This site on glutathione-specific gamma-glutamylcyclotransferase from Alphaproteobacteria poses a problem of mixed chemistry. It is built largely from loops, where small hydrophobic side chains lie among acids, bases and exposed backbone. A binder must cover the greasy patches while replacing the hydrogen bonds that polar groups give up when water leaves.

The target sequence is: MTRKYDLALEPDLPPVDYPLPELPEKEDLWIFGYGSLMWRPGFDHLGIEDAQLYGYHRAFCVTSVVHRGTRENPGLVLGLDRGGSCRGKGILCPSDIREPVIDYLYRREMVTSVYRPKMVRIRLLESGAMASALTFVANPGHEQYCGKPSLEEAARIIARAHGRGGPNVEYLKSTLEHLDEFGIADGPLHRIMELIENGI

The starting binder, a 120-residue nanobody, is: EVQLVESGGGLVQPGGSLRLSCAASGFSLIDYYSSWVRQAPGKGLEWIGRILLFGSTNYNPSLKSLVTISRDNSKNTLYLQMNSLRAEDTATYYCATLELDPKVILGQYWGQGTTVTVSS

In silico complex, binder last:
């Protein structure tokens, strides 16, 4: 009889470097999304609003060596890296399902520990109000964290890398399409795509 | 065909040391997150630690000072070194591999286990 590895074993242990942040008492919880959480939250919520995160920016700061690249030709995927700001979405999680939603997000985001949980301050753009939100930032101590290559270097990597989930350029294209649908401008990501299309 | 085969279990006295091996065939361990997990009689599964794609390790905090995980890529073999063994370390020890990147789960495999008994 062959046993399957149970992913719940990994989520049952705290991340080595970053314990769960102290969360507010039984209140609705804002979740900040900068990537796939924005178009695929995966949980029931009270609404999604435009938000600005200060202190972190969306960047190709994480390597991919199976899904969007190989060990020989690694690809790049997104993370929130320290510095700057990030336009994204605040997703309001109802207090009565907060515990299972947090468990789901940890399992989704923390499988490799390349991301770490963090309570951050966001500005809700419609009202101008400041709020605390849970998000997941890149872990600089993780072996797959690679910093921020230049736009030209990122373009060269993304143009050539492919993995079991397909070409790395398809990851970038899909990301830009979703950002455009949400009306979120990201100049550096668009510049990377432009460089690839012009034959870097 | 993918296989993981643990070995090196047996009877050891309290305070002793033991090194377990996990030989992989049909795939290369260097491309997988590899873990050691144990199950004491009558208990649930307990995660011991893992080795990542480039050799970094993470450990269960309660076991960190007692165990070391390593990988020999030339032998395609994962190791668990255990020191200062106690009766409560009696368990079946499993190796498991997980194909991850970074949030996409592509597959997982387990060995059949090797039994360690710590007893006078």

All structures and binding effects here come from computation, not measurement. Numbering runs sequentially along each chain and follows no antibody scheme. Each trial changes the baseline, meaning the best design so far.

## Trial 1: D101K

In the binder's CDR3, D101 hydrogen-bonds to target S64, Q144 and the backbone of V65, V66 and H67. With D101K present, the binder's hold is predicted to loosen. The variant cannot be placed reliably, but lysine probably cannot replace a compact carboxylate that accepts hydrogen bonds.

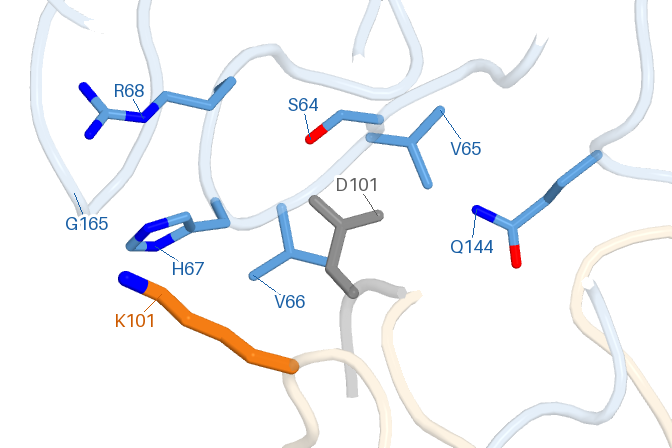
D101K is laid onto the earlier pose, with the old side chain gray, the new one orange and target residues, including S64 to H67, blue. In every panel, a dashed line is a polar contact in that particular model; the text follows the consensus of the predictions, so the two can differ.

## Trial 2: G55K

G55, in CDR2, only grazes target E143. The G55K variant is modelled as likely looser than the baseline. Its pose is uncertain; one possibility is that the loop needs glycine's backbone freedom more than a charge opposite E143.

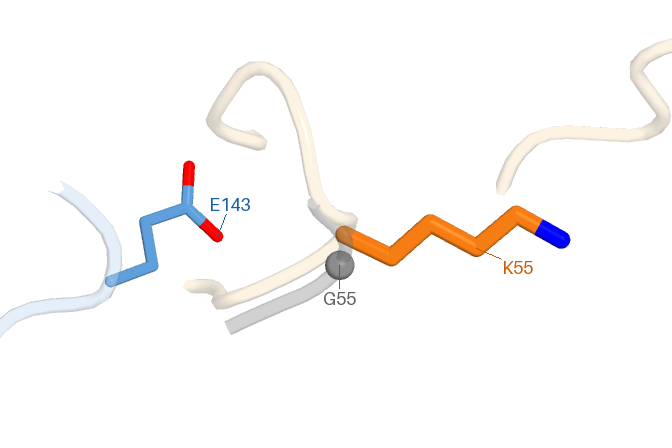
G55K is shown beside target E143.

## Trial 3: Y33R

Y33, in CDR1, rests against target T112 and hydrogen-bonds to Q144. If Y33R is introduced, the target is expected to find the binder a looser partner. No dependable structure emerges, though flexible arginine plausibly substitutes poorly for a flat ring with a fixed hydroxyl.

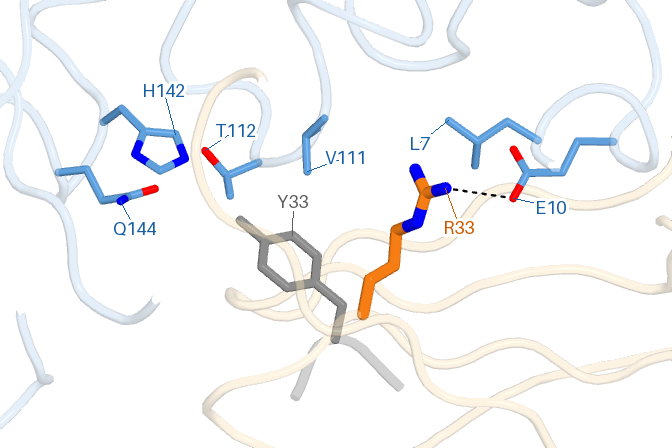
Y33R is shown with target T112, H142 and Q144.

## Trial 4: D31Y

Nearby in CDR1, D31 forms a salt bridge with target R71. With D31Y in place, the predicted hold loosens. The new contacts are unresolved, so losing the charge pair is only a tentative explanation.

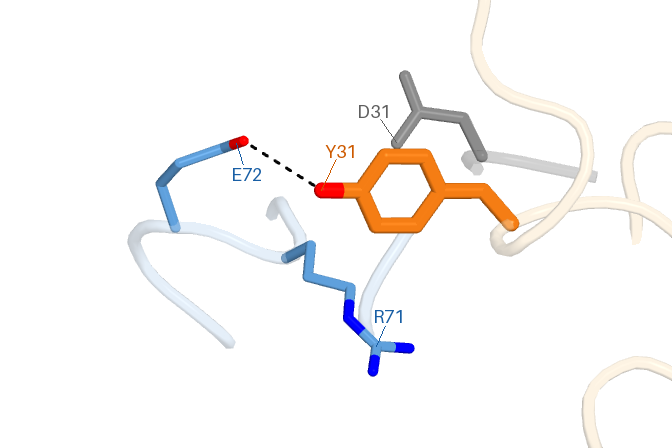
D31Y appears beside target R71 and E72.

## Trial 5: Q108Y

Binder Q108, in CDR3, lies against target K4 and Y5 and hydrogen-bonds to the Y5 backbone. Q108Y is computed to bind about as well as the baseline. Tyrosine's placement is unclear, but the tie suggests that glutamine's contacts are dispensable or replaceable. The starting design remains the baseline.

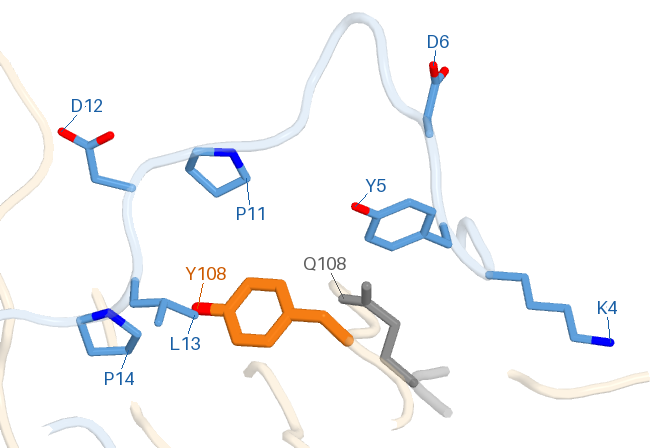
Q108Y is drawn with target K4, Y5 and P11 to P14.

## Trial 6: P102A

P102, in CDR3, touches target V62 and V77, and its backbone hydrogen-bonds to T112. If P102A is built in, the target is predicted to find the binder a tighter partner.

Alanine keeps the backbone bond but loses both valine contacts. The pose shifts, and binder L45, Q108 and W110 stop packing against target L9, Y5 and R3, respectively. These losses do not explain the gain; perhaps removing proline's ring lets the loop settle with less strain. P102A joins the baseline.

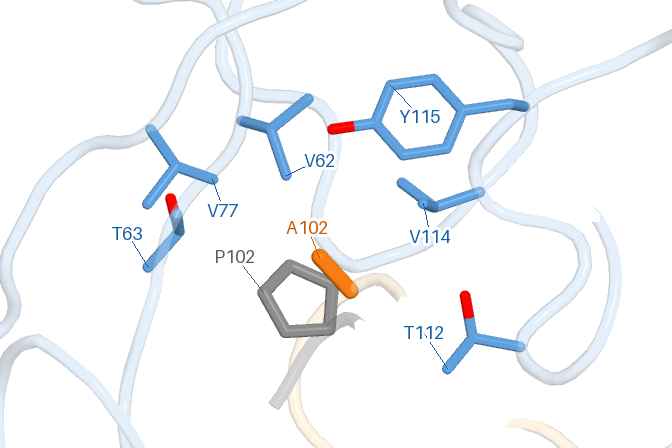
P102A is shown among target V62, V77, T112 and Y115.

## Trial 7: L52G

L52, in CDR2, leans on target H142 and E143. Once L52G is present, the binder's hold is expected to loosen. There is no trustworthy pose, but removing the side chain probably leaves a gap and makes the loop floppier.

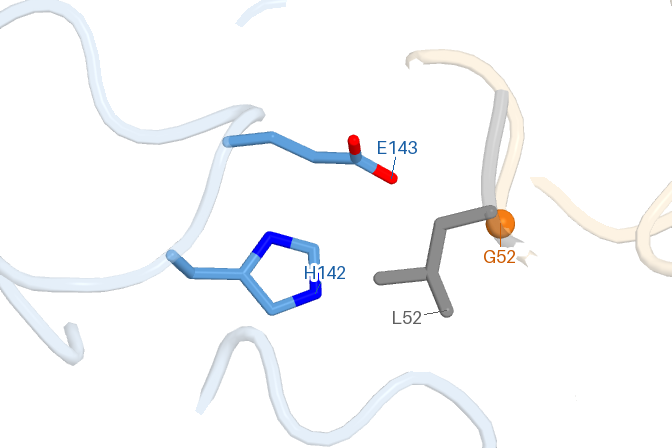
L52G appears with target H142 and E143.

## Trial 8: L100V

L100, in CDR3, sits against target V111 and T112. The L100V variant is predicted to bind far more tightly than the baseline.

Valine keeps both contacts. Elsewhere, binder A102 now meets target Y115, binder K103 hydrogen-bonds to target S36, and binder L106 reaches target R164. The shorter, beta-branched side chain may seat the whole loop better, so that the benefit shows up in its neighbours. L100V is carried forward with P102A.

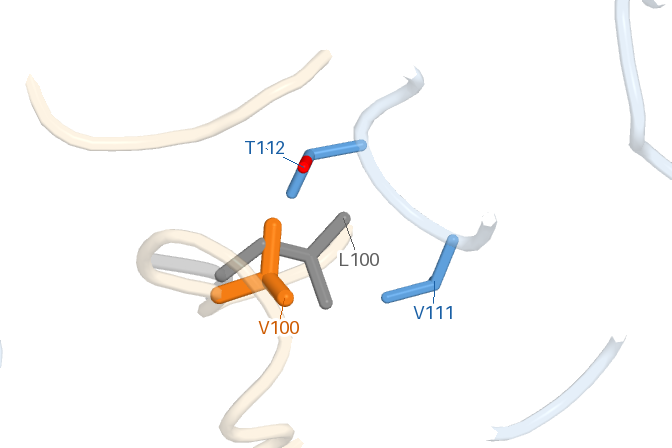
L100V is shown against target V111 and T112.

## Trial 9: E99D

E99, in CDR3, touches target V66 and forms a salt bridge with R164. If E99D is introduced, the target is expected to find an essentially unchanged partner.

The shorter acid trades those contacts for a hydrogen bond to target H67, while binder D101 loses its bonds to the target's V65 and V66 backbone and its packing against V66. The contacts do not readily explain the tie. The baseline keeps glutamate.

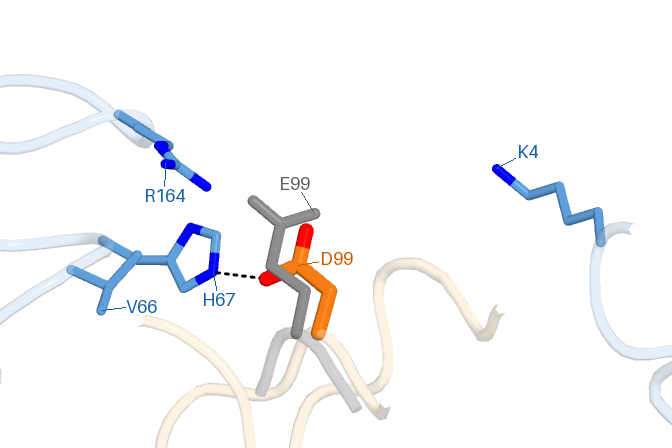
E99D is drawn with target V66, H67 and R164.

## Trial 10: I105D

I105, in CDR3, makes a hydrophobic contact with target V111. With I105D present, the modelled hold loosens sharply. The variant has no reliable pose, but a carboxylate beside valine would probably pay to shed water and gain no polar partner.

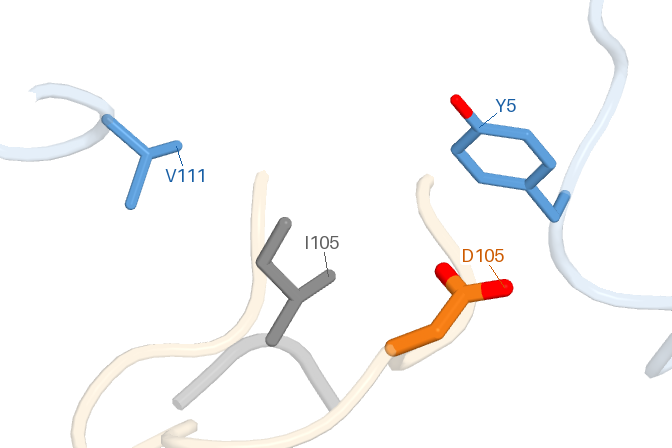
I105D is laid onto the earlier pose, with target Y5 and V111.

## Trial 11: N58F

N58, in CDR2, has no lasting contact with the target. N58F is computed to bind far more loosely than the baseline.

Phenylalanine merely brushes target D17, while binder R50 loses hydrogen bonds to target S113 and the T112 backbone. The bulky ring may disturb R50, which would let a noncontacting position matter indirectly.

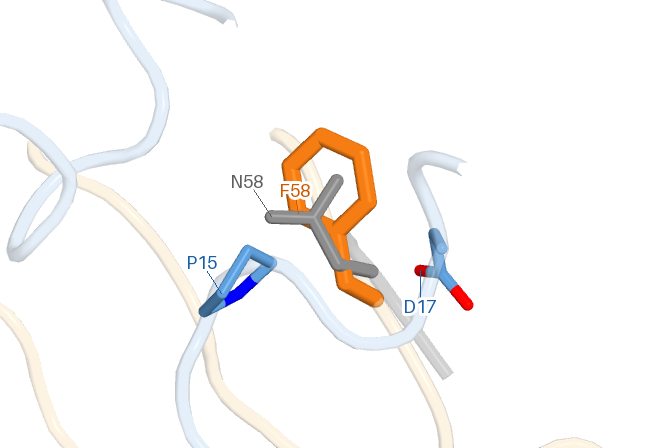
N58F appears with target P15 and D17.

## Trial 12: Y109E

Binder Y109, at the end of CDR3, also lacks a persistent target contact. With Y109E engineered in, the binder is predicted to be much the same partner. Glutamate likewise stays unengaged, suggesting a tolerant position, and the change is not kept.

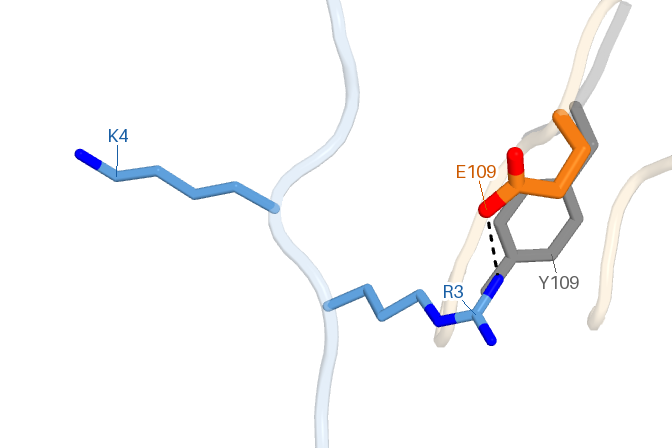
Y109E is shown with target R3 and K4.

## Trial 13: S56G

S56, in CDR2, nestles against target E143 and hydrogen-bonds to it through both backbone and side chain. When S56G is present, the hold is predicted to loosen greatly.

Only the backbone bond survives. The contacts of binder K103 with target S36 and binder L106 with target R164 also vanish, hinting that this side chain helps position the whole binder.

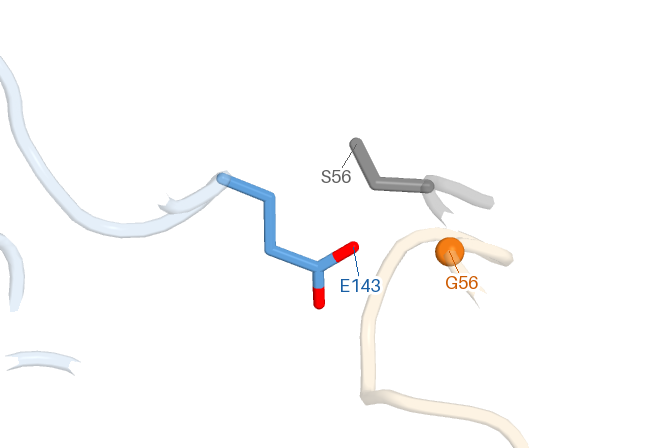
S56G is drawn beside target E143.

## Trial 14: S56K

S56K gives the same serine's place against target E143 to a long, positive side chain. This variant is modelled as far looser than the baseline.

Lysine keeps the backbone bond and adds a hydrogen bond to the target's G141 backbone, but neither packs against E143 nor forms a salt bridge. The same CDR3 contacts disappear as with glycine. Lysine may simply be too long to fit.

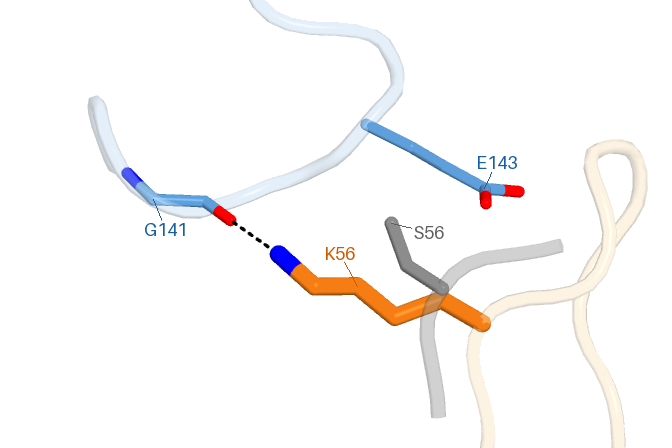
S56K appears with target G141 and E143.

## Trial 15: Q108R

In the current pose, binder Q108 only skims target E10 and P11. If Q108R is built in, the target is expected to find the binder a tighter partner.

Arginine lies along target E10 and D12, forming a salt bridge with D12. Binder S35 and V37 also gain contacts with D12, and binder L45 meets target P11. The positive charge plausibly draws this acidic loop against the nanobody. Q108R joins the baseline.

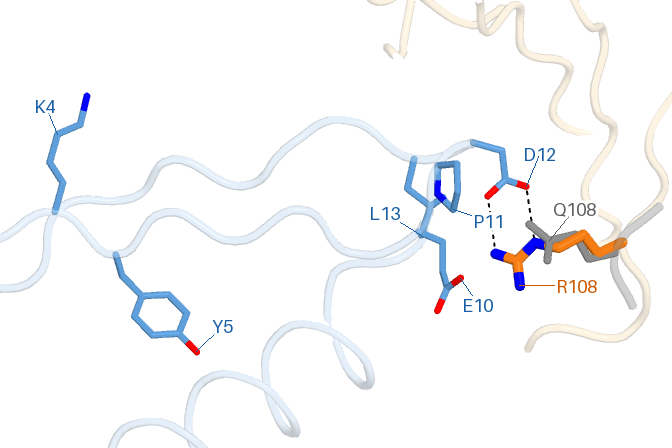
Q108R is shown with target E10, P11 and D12.

## Trial 16: S56D

Binder S56 still touches and hydrogen-bonds to target E143. With S56D present, the predicted hold stays about level.

Aspartate loses the side-chain hydrogen bond and brings like charges close, yet keeps the backbone bond and the packing. Since glycine and lysine both lose that packing, a compact fit seems to matter more than charge. Serine stays.

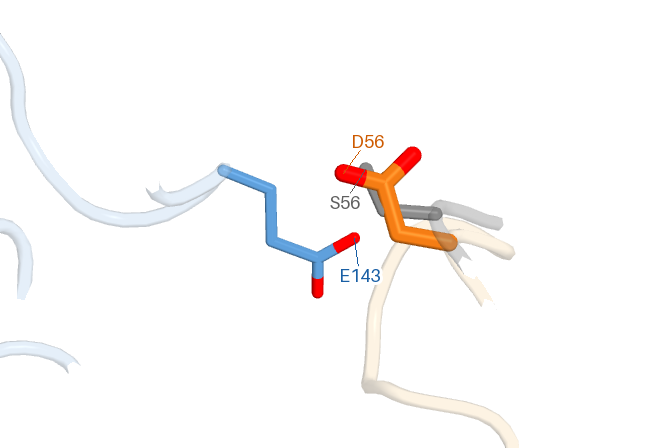
S56D is drawn next to target E143.

## Trial 17: D31Y

D31Y returns on the current baseline, where binder D31 still pairs with target R71. The variant is computed to bind on par with that baseline.

Tyrosine replaces the salt bridge with packing against target V66 and R71, while binder W47 loses a hydrogen bond to the target's D12 backbone. Compared with trial 4, the altered pose may let the ring compensate. The change is not kept.

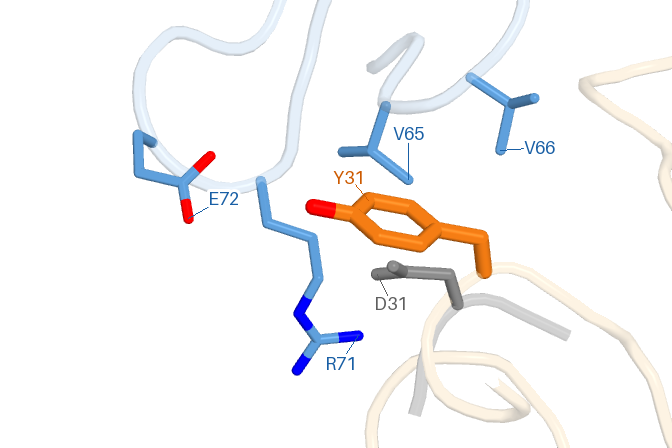
D31Y appears with target V66 and R71.

The best design is L100V/P102A/Q108R, predicted to bind far more tightly than the start: EVQLVESGGGLVQPGGSLRLSCAASGFSLIDYYSSWVRQAPGKGLEWIGRILLFGSTNYNPSLKSLVTISRDNSKNTLYLQMNSLRAEDTATYYCATLEVDAKVILGRYWGQGTTVTVSS

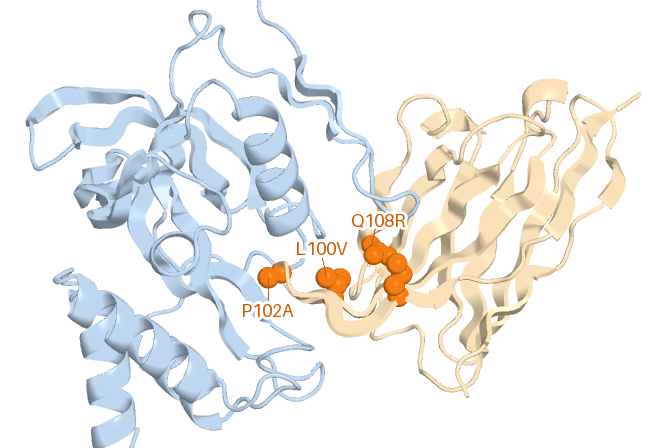
The final complex shows the target in pale blue and the binder in pale orange, with side chains that differ from the start as orange spheres.

For this target, the predictions favor a CDR3 with compact valine and alanine at 100 and 102, flanking an aspartate at 101 that bonds to the target's S64 to H67 stretch. They also favor a hydrophobic residue at binder position 105, against target V111, and arginine at binder position 108, facing target E10 and D12. Around target H142 to Q144, the preferred binder residues are tyrosine at 33, leucine at 52, glycine at 55 and a short polar side chain at 56.

The models disfavor lysine at binder positions 55, 56 or 101, arginine at 33, glycine at 52 or 56, an acid at 105 and a bulky ring at 58. Binder positions 99 and 109 tolerate the acids tried, while tolerance at 31 depends on the rest of the design. A nearby opposite charge is not enough to predict a gain, because the side chain must also fit.